# Fitting a nanobody to the helices and loops of HPr

This site on HPr, a bacterial phosphocarrier protein, poses a mixed chemical problem. A greasy patch of methionine, isoleucine and leucine lies beside a polar, positively charged helix, with loops at the edge. A binder must bury the nonpolar surface while finding partners for the polar groups it takes away from water.

Target sequence: MPQTSLNLVNPLGLHARAASKFVNLAKTFESDVQLGKGDTDADGKSIMSVMLLAAPVGSEVRLSVTGPDEDEAFAALKDLIEQGFGELD

Starting nanobody: DVQLVESGGGLVQPGGSLRLSCVASGFKFDYYVMGWVRQAPGKGLEWVSDIVDDDHIFYADSVKGRFAISRDNAKNTLYLQMNRLKPEDTAVYYCARHSVPGVGGGIPPGTIAGQGTQVTVSS

The predicted pose of the binder on its target:
Amino acid sequence: MPQTSLNLVNPLGLHARAASKFVNLAKTFESDVQLGKGDTDADGKSIMSVMLLAAPVGSEVRLSVTGPDEDEAFAALKDLIEQGFGELD
Amino acid sequence: DVQLVESGGGLVQPGGSLRLSCVASGFKFDYYVMGWVRQAPGKGLEWVSDIVDDDHIFYADSVKGRFAISRDNAKNTLYLQMNRLKPEDTAVYYCARHSVPGVGGGIPPGTIAGQGTQVTVSS
């Protein structure tokens, strides 16, 4: 079960577009995806749960992935977060 | 200066259809949840529908199967296709920008709405 903590680097944090990109990527994998902030964990395939984390820029989020394709899914989702969801100008 | 400009309202008979449009400016349109709220005469605001993207669309129970929300991010435009209209759908319809979806009948804090467009469904 790969897992890590990451700080959000894009100016609007985990807002609608960023959440949409995360969820749509997560849904392409068979593995379960969890995204956490503080004491709250969200199903990474639920747009509602991910957006309700309301994580601003600089927030620490926890990514964990469990399943048949966990290594590929973890690498892809980690990269998306580190690249600021394509919002680093 | 965030602007949301609704259009497409009008008078229509029961069973009829209308398409509402909302042109947005002054913010990064594709970064936000967009939706529709309405206010019937003498009533409070009622959430109608939200769209995050084509795969994440939400409707109030009162409009499911009759209304279809969509967005064109290249044109900064939100749409609401309203079919099988009923007199109970008579309201001012507001285009709204939300930070999170309003599913469950709430209007999220920080919602920004336009001036509205009147829809009247009457014989």

Numbering runs sequentially along each chain and follows no antibody scheme. All structures and effects on binding here are computed, and none is measured.

At the start, the binder's Asp30 forms a salt bridge with the target's Arg17, and its Tyr31 lies against the nearby loops. Binder residues Asp53 and His56 hydrogen-bond to the polar helix, while Val33, Val52, Phe58, Val100, Pro101 and Val103 cover the target's Ile47, Met48 and Met51. Each round applies its swaps to the best design so far and is compared with it.

## The methionine patch and its surroundings

Round 1 makes D30Q and P101M, and the predicted consequence is greatly weakened binding. Glutamine removes the charge that pairs with target Arg17, and methionine replaces a rigid proline resting on target Met48 and Met51. Either could be costly, but the variant has no reliable placement to inspect. The starting design stays.

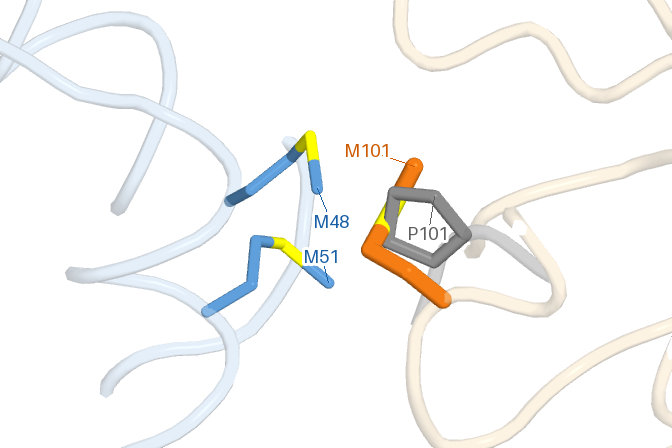
P101M beside target Met48 and Met51, with the old side chain gray, the new one orange and target residues blue. These views use one predicted model apiece and draw its polar contacts as dashes; the text follows the consensus of the predictions, so the two can differ.

With H56L and P101I in round 2, predicted binding weakens sharply. Leucine cannot replace the hydrogen bond from binder His56 to target Lys27, and the proline is again removed. The new arrangement is too uncertain to separate these effects, and both swaps are dropped.

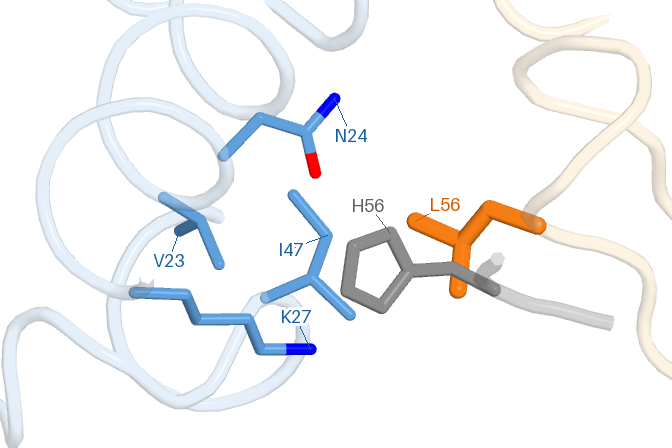
H56L near target Val23, Asn24, Lys27 and Ile47.

## The loops around target Arg17

Round 3 tries Y31I and D55L, and all told the variant is expected to bind more weakly. Binder Tyr31 spreads across target Leu12, His15, Arg17 and Glu87, whereas binder Asp55 only grazes target Asn24. Losing the broad ring is a plausible cost, though no dependable complex emerges to confirm it.

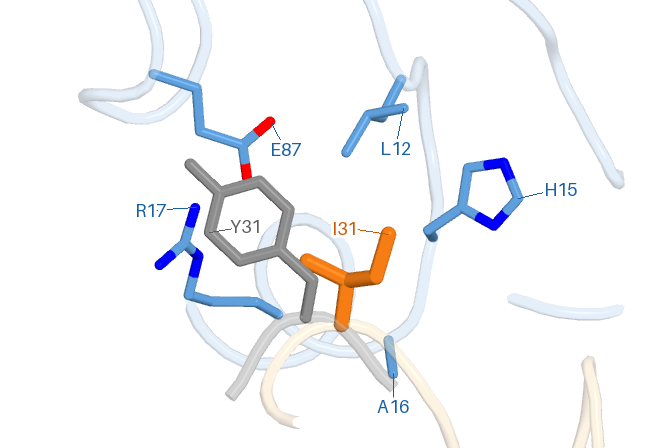
Y31I among target Leu12, His15, Arg17 and Glu87.

Swapping in Y31F and Y32S in round 4 leaves a weaker predicted binder. Phenylalanine keeps the ring without its hydroxyl, while serine removes a neighbouring ring that brushes target Leu12 and Ala16. The new contacts are uncertain, but an aromatic at binder position 31 is not enough to sustain this pair.

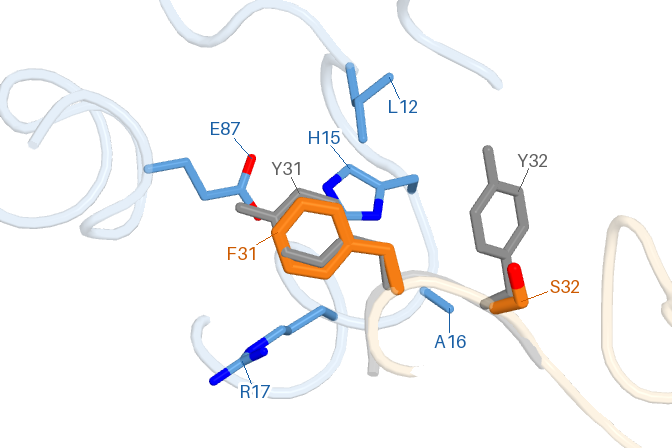
Y31F and Y32S near target Leu12, His15, Ala16, Arg17 and Glu87.

Round 5 brings D30Y and V100Y, with weakened binding as the computed consequence. The salt bridge to target Arg17 becomes impossible, and a bulky ring replaces the valine against target Met51. Without a trustworthy structure, neither swap can be singled out. The starting design remains the best so far.

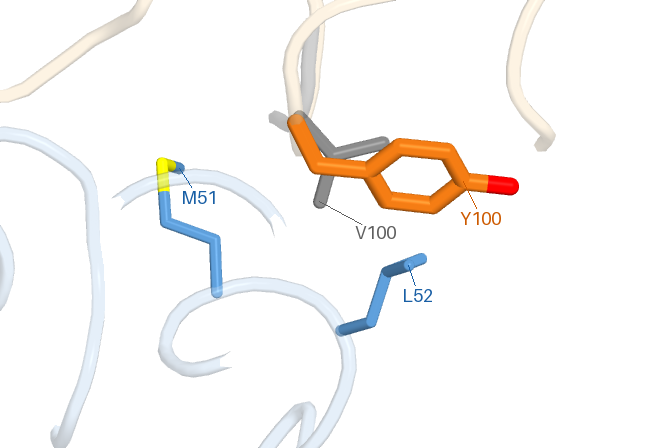
V100Y beside target Met51 and Leu52.

## The polar helix and the adjoining nonpolar surface

With D55E and H56Y in round 6, predicted binding holds steady. Both new side chains hydrogen-bond to target Asn24, the tyrosine lies across target Ser20, Val23, Asn24 and Ile47, and binder Val52 reaches target Met51. However, the bonds from binder position 56 to target Lys27 and from binder Asp53 to target Asn24 disappear. Gains and losses seem to cancel, and the pair is not kept.

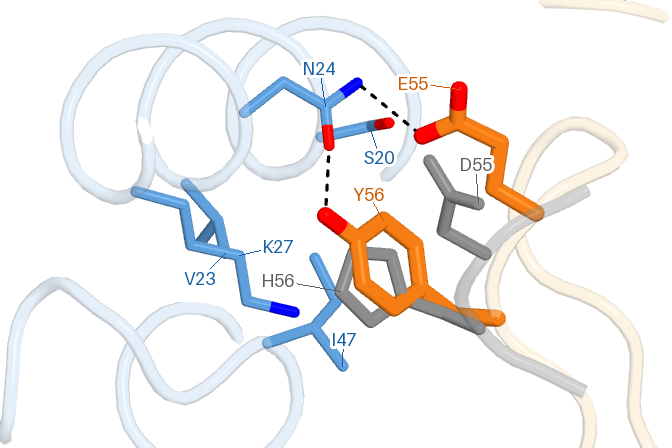
H56Y and D55E facing target Ser20, Val23, Asn24, Lys27 and Ile47.

Round 7's variant, Y31T with H56Y, is predicted to bind more weakly. It cannot be placed with confidence. Since H56Y is tolerated in round 6, suspicion falls on threonine, which is probably too small to cover the target's loops as binder Tyr31 does.

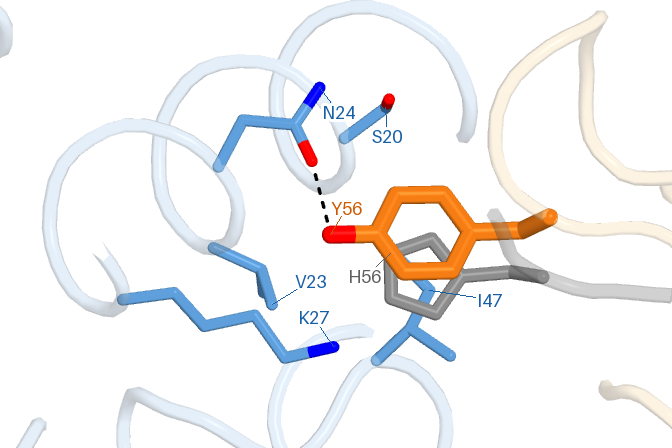
H56Y near target Ser20, Asn24, Lys27 and Ile47.

Swapping in D53R and V103W in round 8 gives a far weaker predicted binder. Binder Asp53 hydrogen-bonds to target Ser20 and Asn24, and arginine brings a long, positive side chain toward an already positive helix. Tryptophan also adds bulk where valine meets target Met48. Repulsion and crowding are only guesses, as no convincing complex forms.

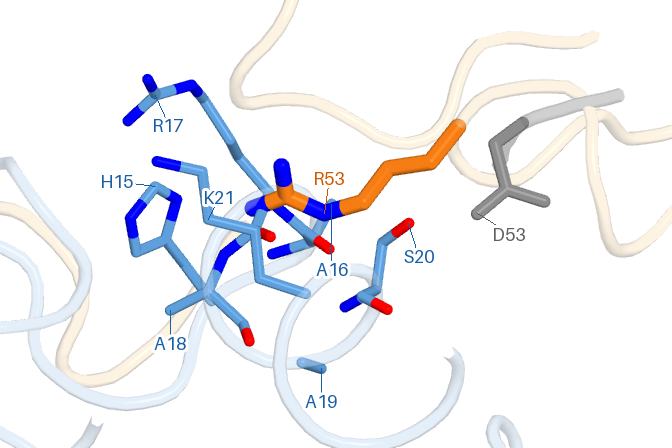
D53R, with the variant laid onto the earlier design's pose, near target Arg17, Ser20 and Lys21.

Round 9 makes V33I and D53V, and the modelled consequence is much weaker binding. Isoleucine enlarges a side chain touching target Met51, while valine cannot make aspartate's hydrogen bonds to the helix. Those bonds may be the greater loss, but the new geometry is unresolved.

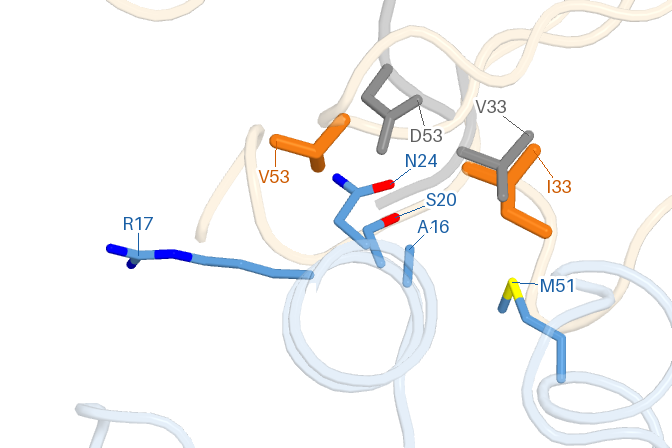
D53V and V33I with target Ala16, Arg17, Ser20, Asn24 and Met51.

With H56Y and P101L in round 10, computed binding is about unchanged. The tyrosine hydrogen-bonds to target Asn24 and Lys27, and leucine keeps proline's contacts with both target methionines, so proline is not indispensable here. Small gains at target Leu12 and Ala16 come as binder Val52 leaves target Ile47 and binder Val100 leaves target Met51. The starting design is retained.

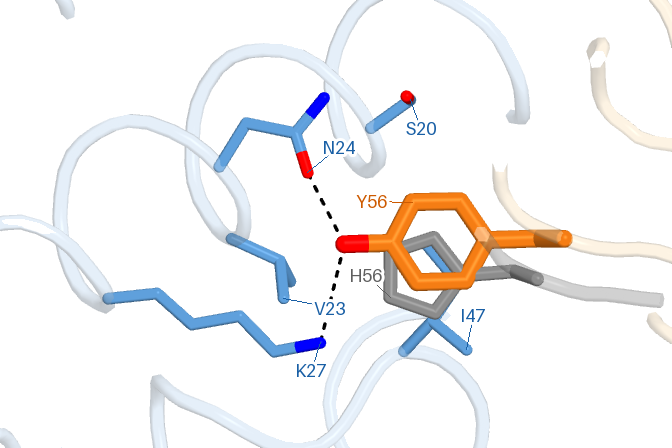
H56Y alongside target Ser20, Asn24, Lys27 and Ile47.

Round 11 tries D53N and V103F, and all told the variant is expected to bind more weakly. Asparagine keeps aspartate's shape opposite target Ser20 and Asn24 but lacks its charge, and phenylalanine enlarges the residue on target Met48. Charge or bulk could be responsible, and the uncertain placement cannot settle which.

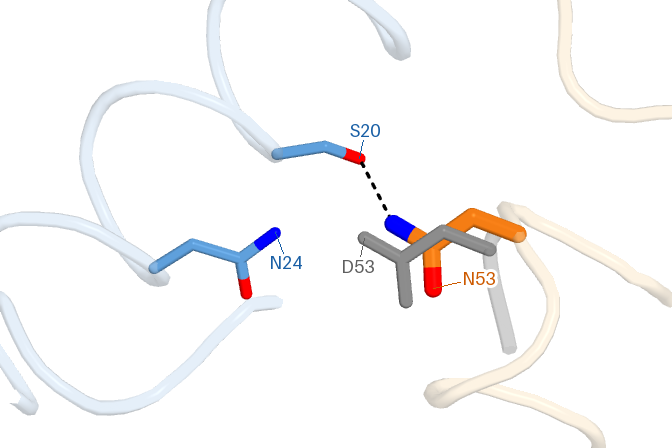
D53N opposite target Ser20 and Asn24.

Swapping in V52I and H56Y in round 12 makes a stronger predicted binder. Where valine touches only target Ile47, isoleucine also reaches Ala16 and Met51. The tyrosine keeps histidine's contacts with target Lys27 and Ile47, covers Ser20 and hydrogen-bonds to Asn24. Binder Asp55 takes over from Asp53 as another partner for that asparagine. H56Y brings no net gain in its earlier pairings, so fuller packing by isoleucine, alone or with the ring, probably makes the difference. Both swaps carry forward.

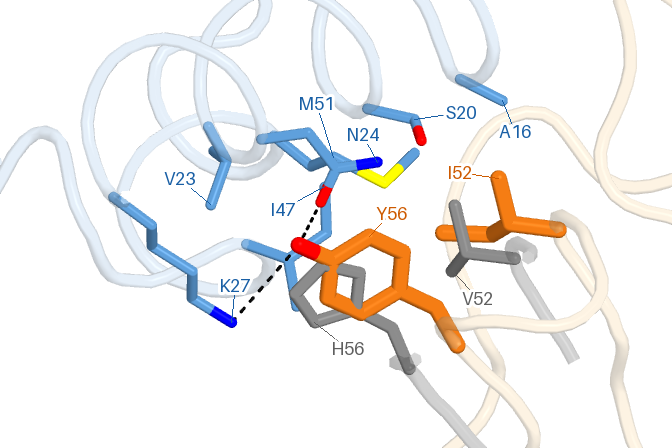
H56Y and V52I with target Ala16, Ser20, Asn24, Lys27, Ile47 and Met51.

Round 13 adds D55E and P101I, and the predicted consequence is weakened binding. Glutamate preserves the bond to target Asn24, but isoleucine holds only target Met48 and gives up Met51. Binder Ile52 also loses that methionine, and binder Tyr32 and Tyr56 lose target Leu12 and Lys27, respectively. This suggests a general loosening, and neither swap is kept.

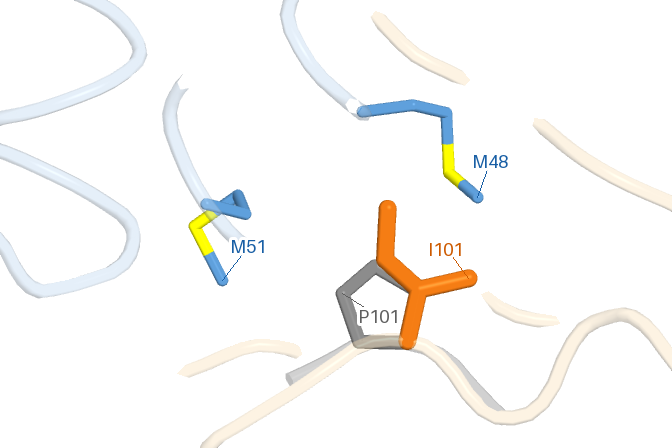
P101I beside target Met48 and Met51.

## Between target His15 and the nonpolar patch

With D55V and S99Y in round 14, modelled binding weakens. Valine forfeits the hydrogen bond to target Asn24, while tyrosine, like serine before it, only skims target Met51. Binder Tyr32, Ile52 and Tyr56 lose the same contacts as in round 13, apparently with little in return. The round 12 design stays.

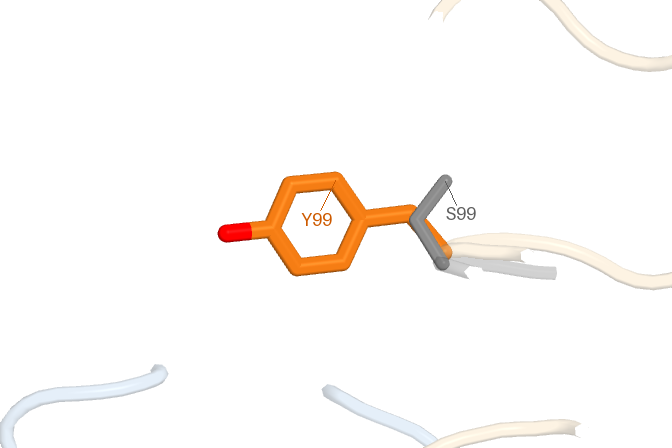
S99Y, with no target residue close enough to be drawn.

Round 15's variant, V33L with S99W, is predicted to bind more strongly. Unlike the serine, binder Trp99 rests against target His15 and makes a backbone hydrogen bond to it. Binder Tyr32 also meets that histidine as Tyr31 releases it. Leucine, like valine, makes only glancing contact. The contacts point toward tryptophan, but the swaps are not tested separately, and both join the best design so far.

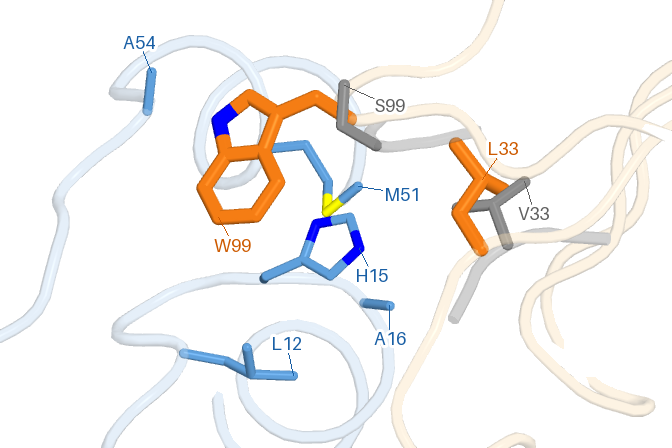
S99W and V33L near target Leu12, His15, Ala16 and Met51.

Swapping in Y32I and F58W in round 16 leaves a much weaker predicted binder. Isoleucine keeps target His15 but loses Leu12, and tryptophan keeps target Ile47 but loses Met48, which the phenylalanine reaches by this stage. Hydrogen bonds from binder Tyr56 to target Lys27 and from binder Trp99 to target His15 also vanish. The original rings seem to seat the interface better, and they stay.

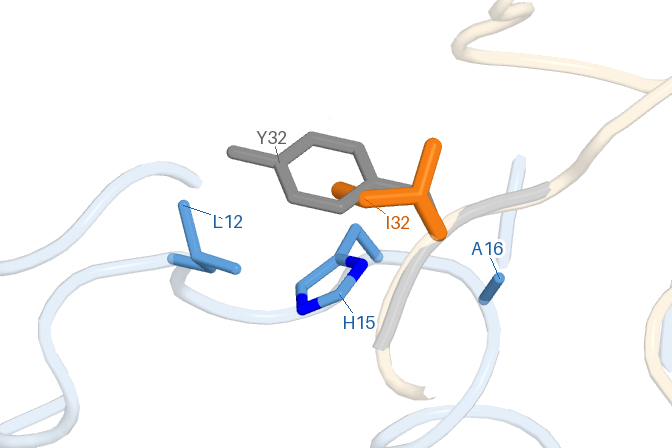
Y32I near target Leu12, His15 and Ala16.

Round 17 makes V100I and V103P, with strengthened binding as the computed consequence. Isoleucine sits on target Leu52, as the valine now does. Proline makes less contact with target Met48, and binder Tyr32 leaves target His15, so the contacts do not explain the gain. Proline might stiffen the binder's loop in a useful shape. Both swaps carry forward.

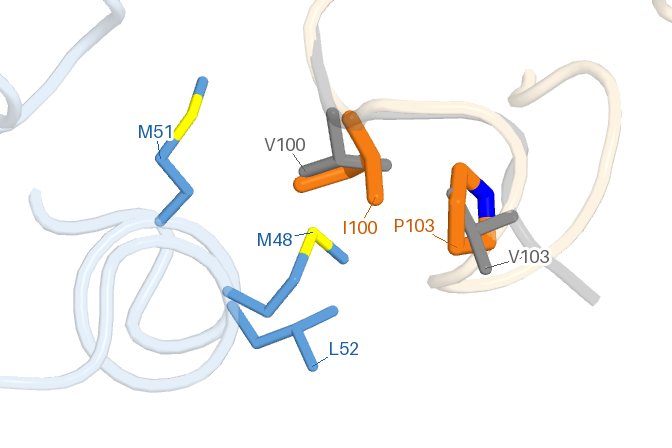
V100I and V103P beside target Met48, Met51 and Leu52.

## Around target Ser20, Arg17 and Glu87

With D53Y and I100L in round 18, predicted binding falls steeply. Leucine preserves the contact with target Leu52, but tyrosine trades the hydrogen bond to target Ser20 for contact with Arg17. Binder Asp55 picks up that serine, while binder Tyr56 loses its bond to target Lys27. A disturbed polar network is the likelier cause, and the pair is dropped.

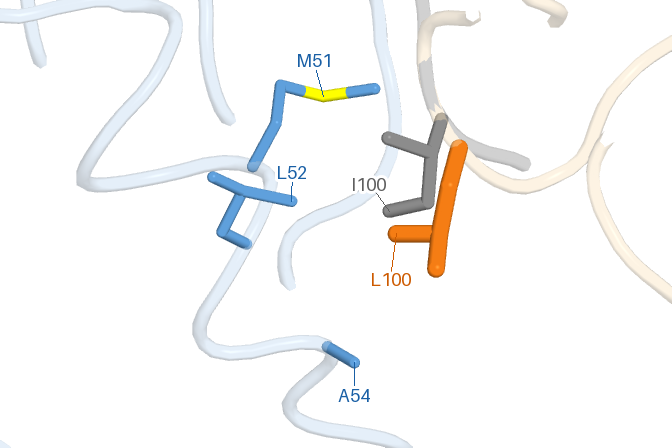
I100L beside target Met51, Leu52 and Ala54.

Round 19 tries D30E and Y31E, and all told the variant is expected to bind more weakly. Binder Glu30 keeps the salt bridge to target Arg17. Binder Glu31, however, loses the ring's packing against target Leu12 and Arg17 and puts a negative charge beside target Glu87. Lost coverage and repulsion probably both contribute, and neither swap is kept.

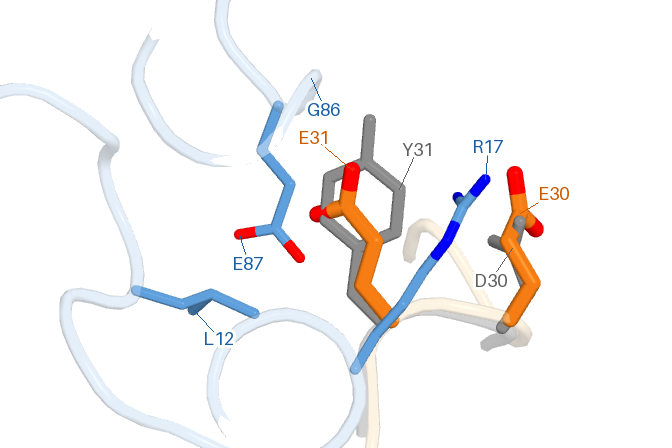
Y31E and D30E near target Leu12, Arg17, Gly86 and Glu87.

## The whole interface

The best design overall comes from round 17 and carries V33L, V52I, H56Y, S99W, V100I and V103P. It is predicted to bind far more strongly than the start, with a confidently modelled interface.

Final sequence: DVQLVESGGGLVQPGGSLRLSCVASGFKFDYYLMGWVRQAPGKGLEWVSDIIDDDYIFYADSVKGRFAISRDNAKNTLYLQMNRLKPEDTAVYYCARHWIPGPGGGIPPGTIAGQGTQVTVSS

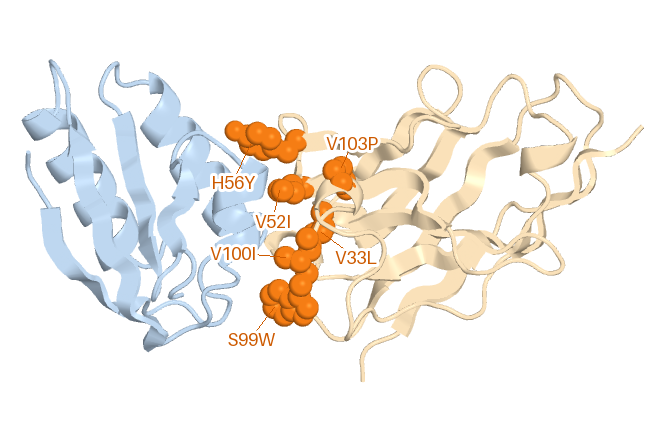
The final complex, with the target pale blue, the binder pale orange and side chains that differ from the start as orange spheres.

Along the polar helix, the predictions favor an acid at binder position 30 for target Arg17, and aspartates at 53 and 55 for target Ser20 and Asn24. A tyrosine at binder position 56 supplies both packing and hydrogen bonds to target Asn24 and Lys27.

Over the loops, they favor broad aromatics. Binder Tyr31, Tyr32 and Trp99 together cover target Leu12, His15 and Glu87, and in the final model binder Leu33 and Trp99 make backbone hydrogen bonds to that histidine. On the greasy patch, they favor well-fitted nonpolar side chains, with binder Ile52, Phe58, Ile100 and Pro101 covering target Ile47, Met48, Met51 and Leu52.

The warnings are inferences, because every swap comes paired with another. The predictions disfavor replacing binder Tyr31 or Asp53, removing the ring at binder position 32, putting a large aromatic at binder position 103, and placing an acid beside target Glu87.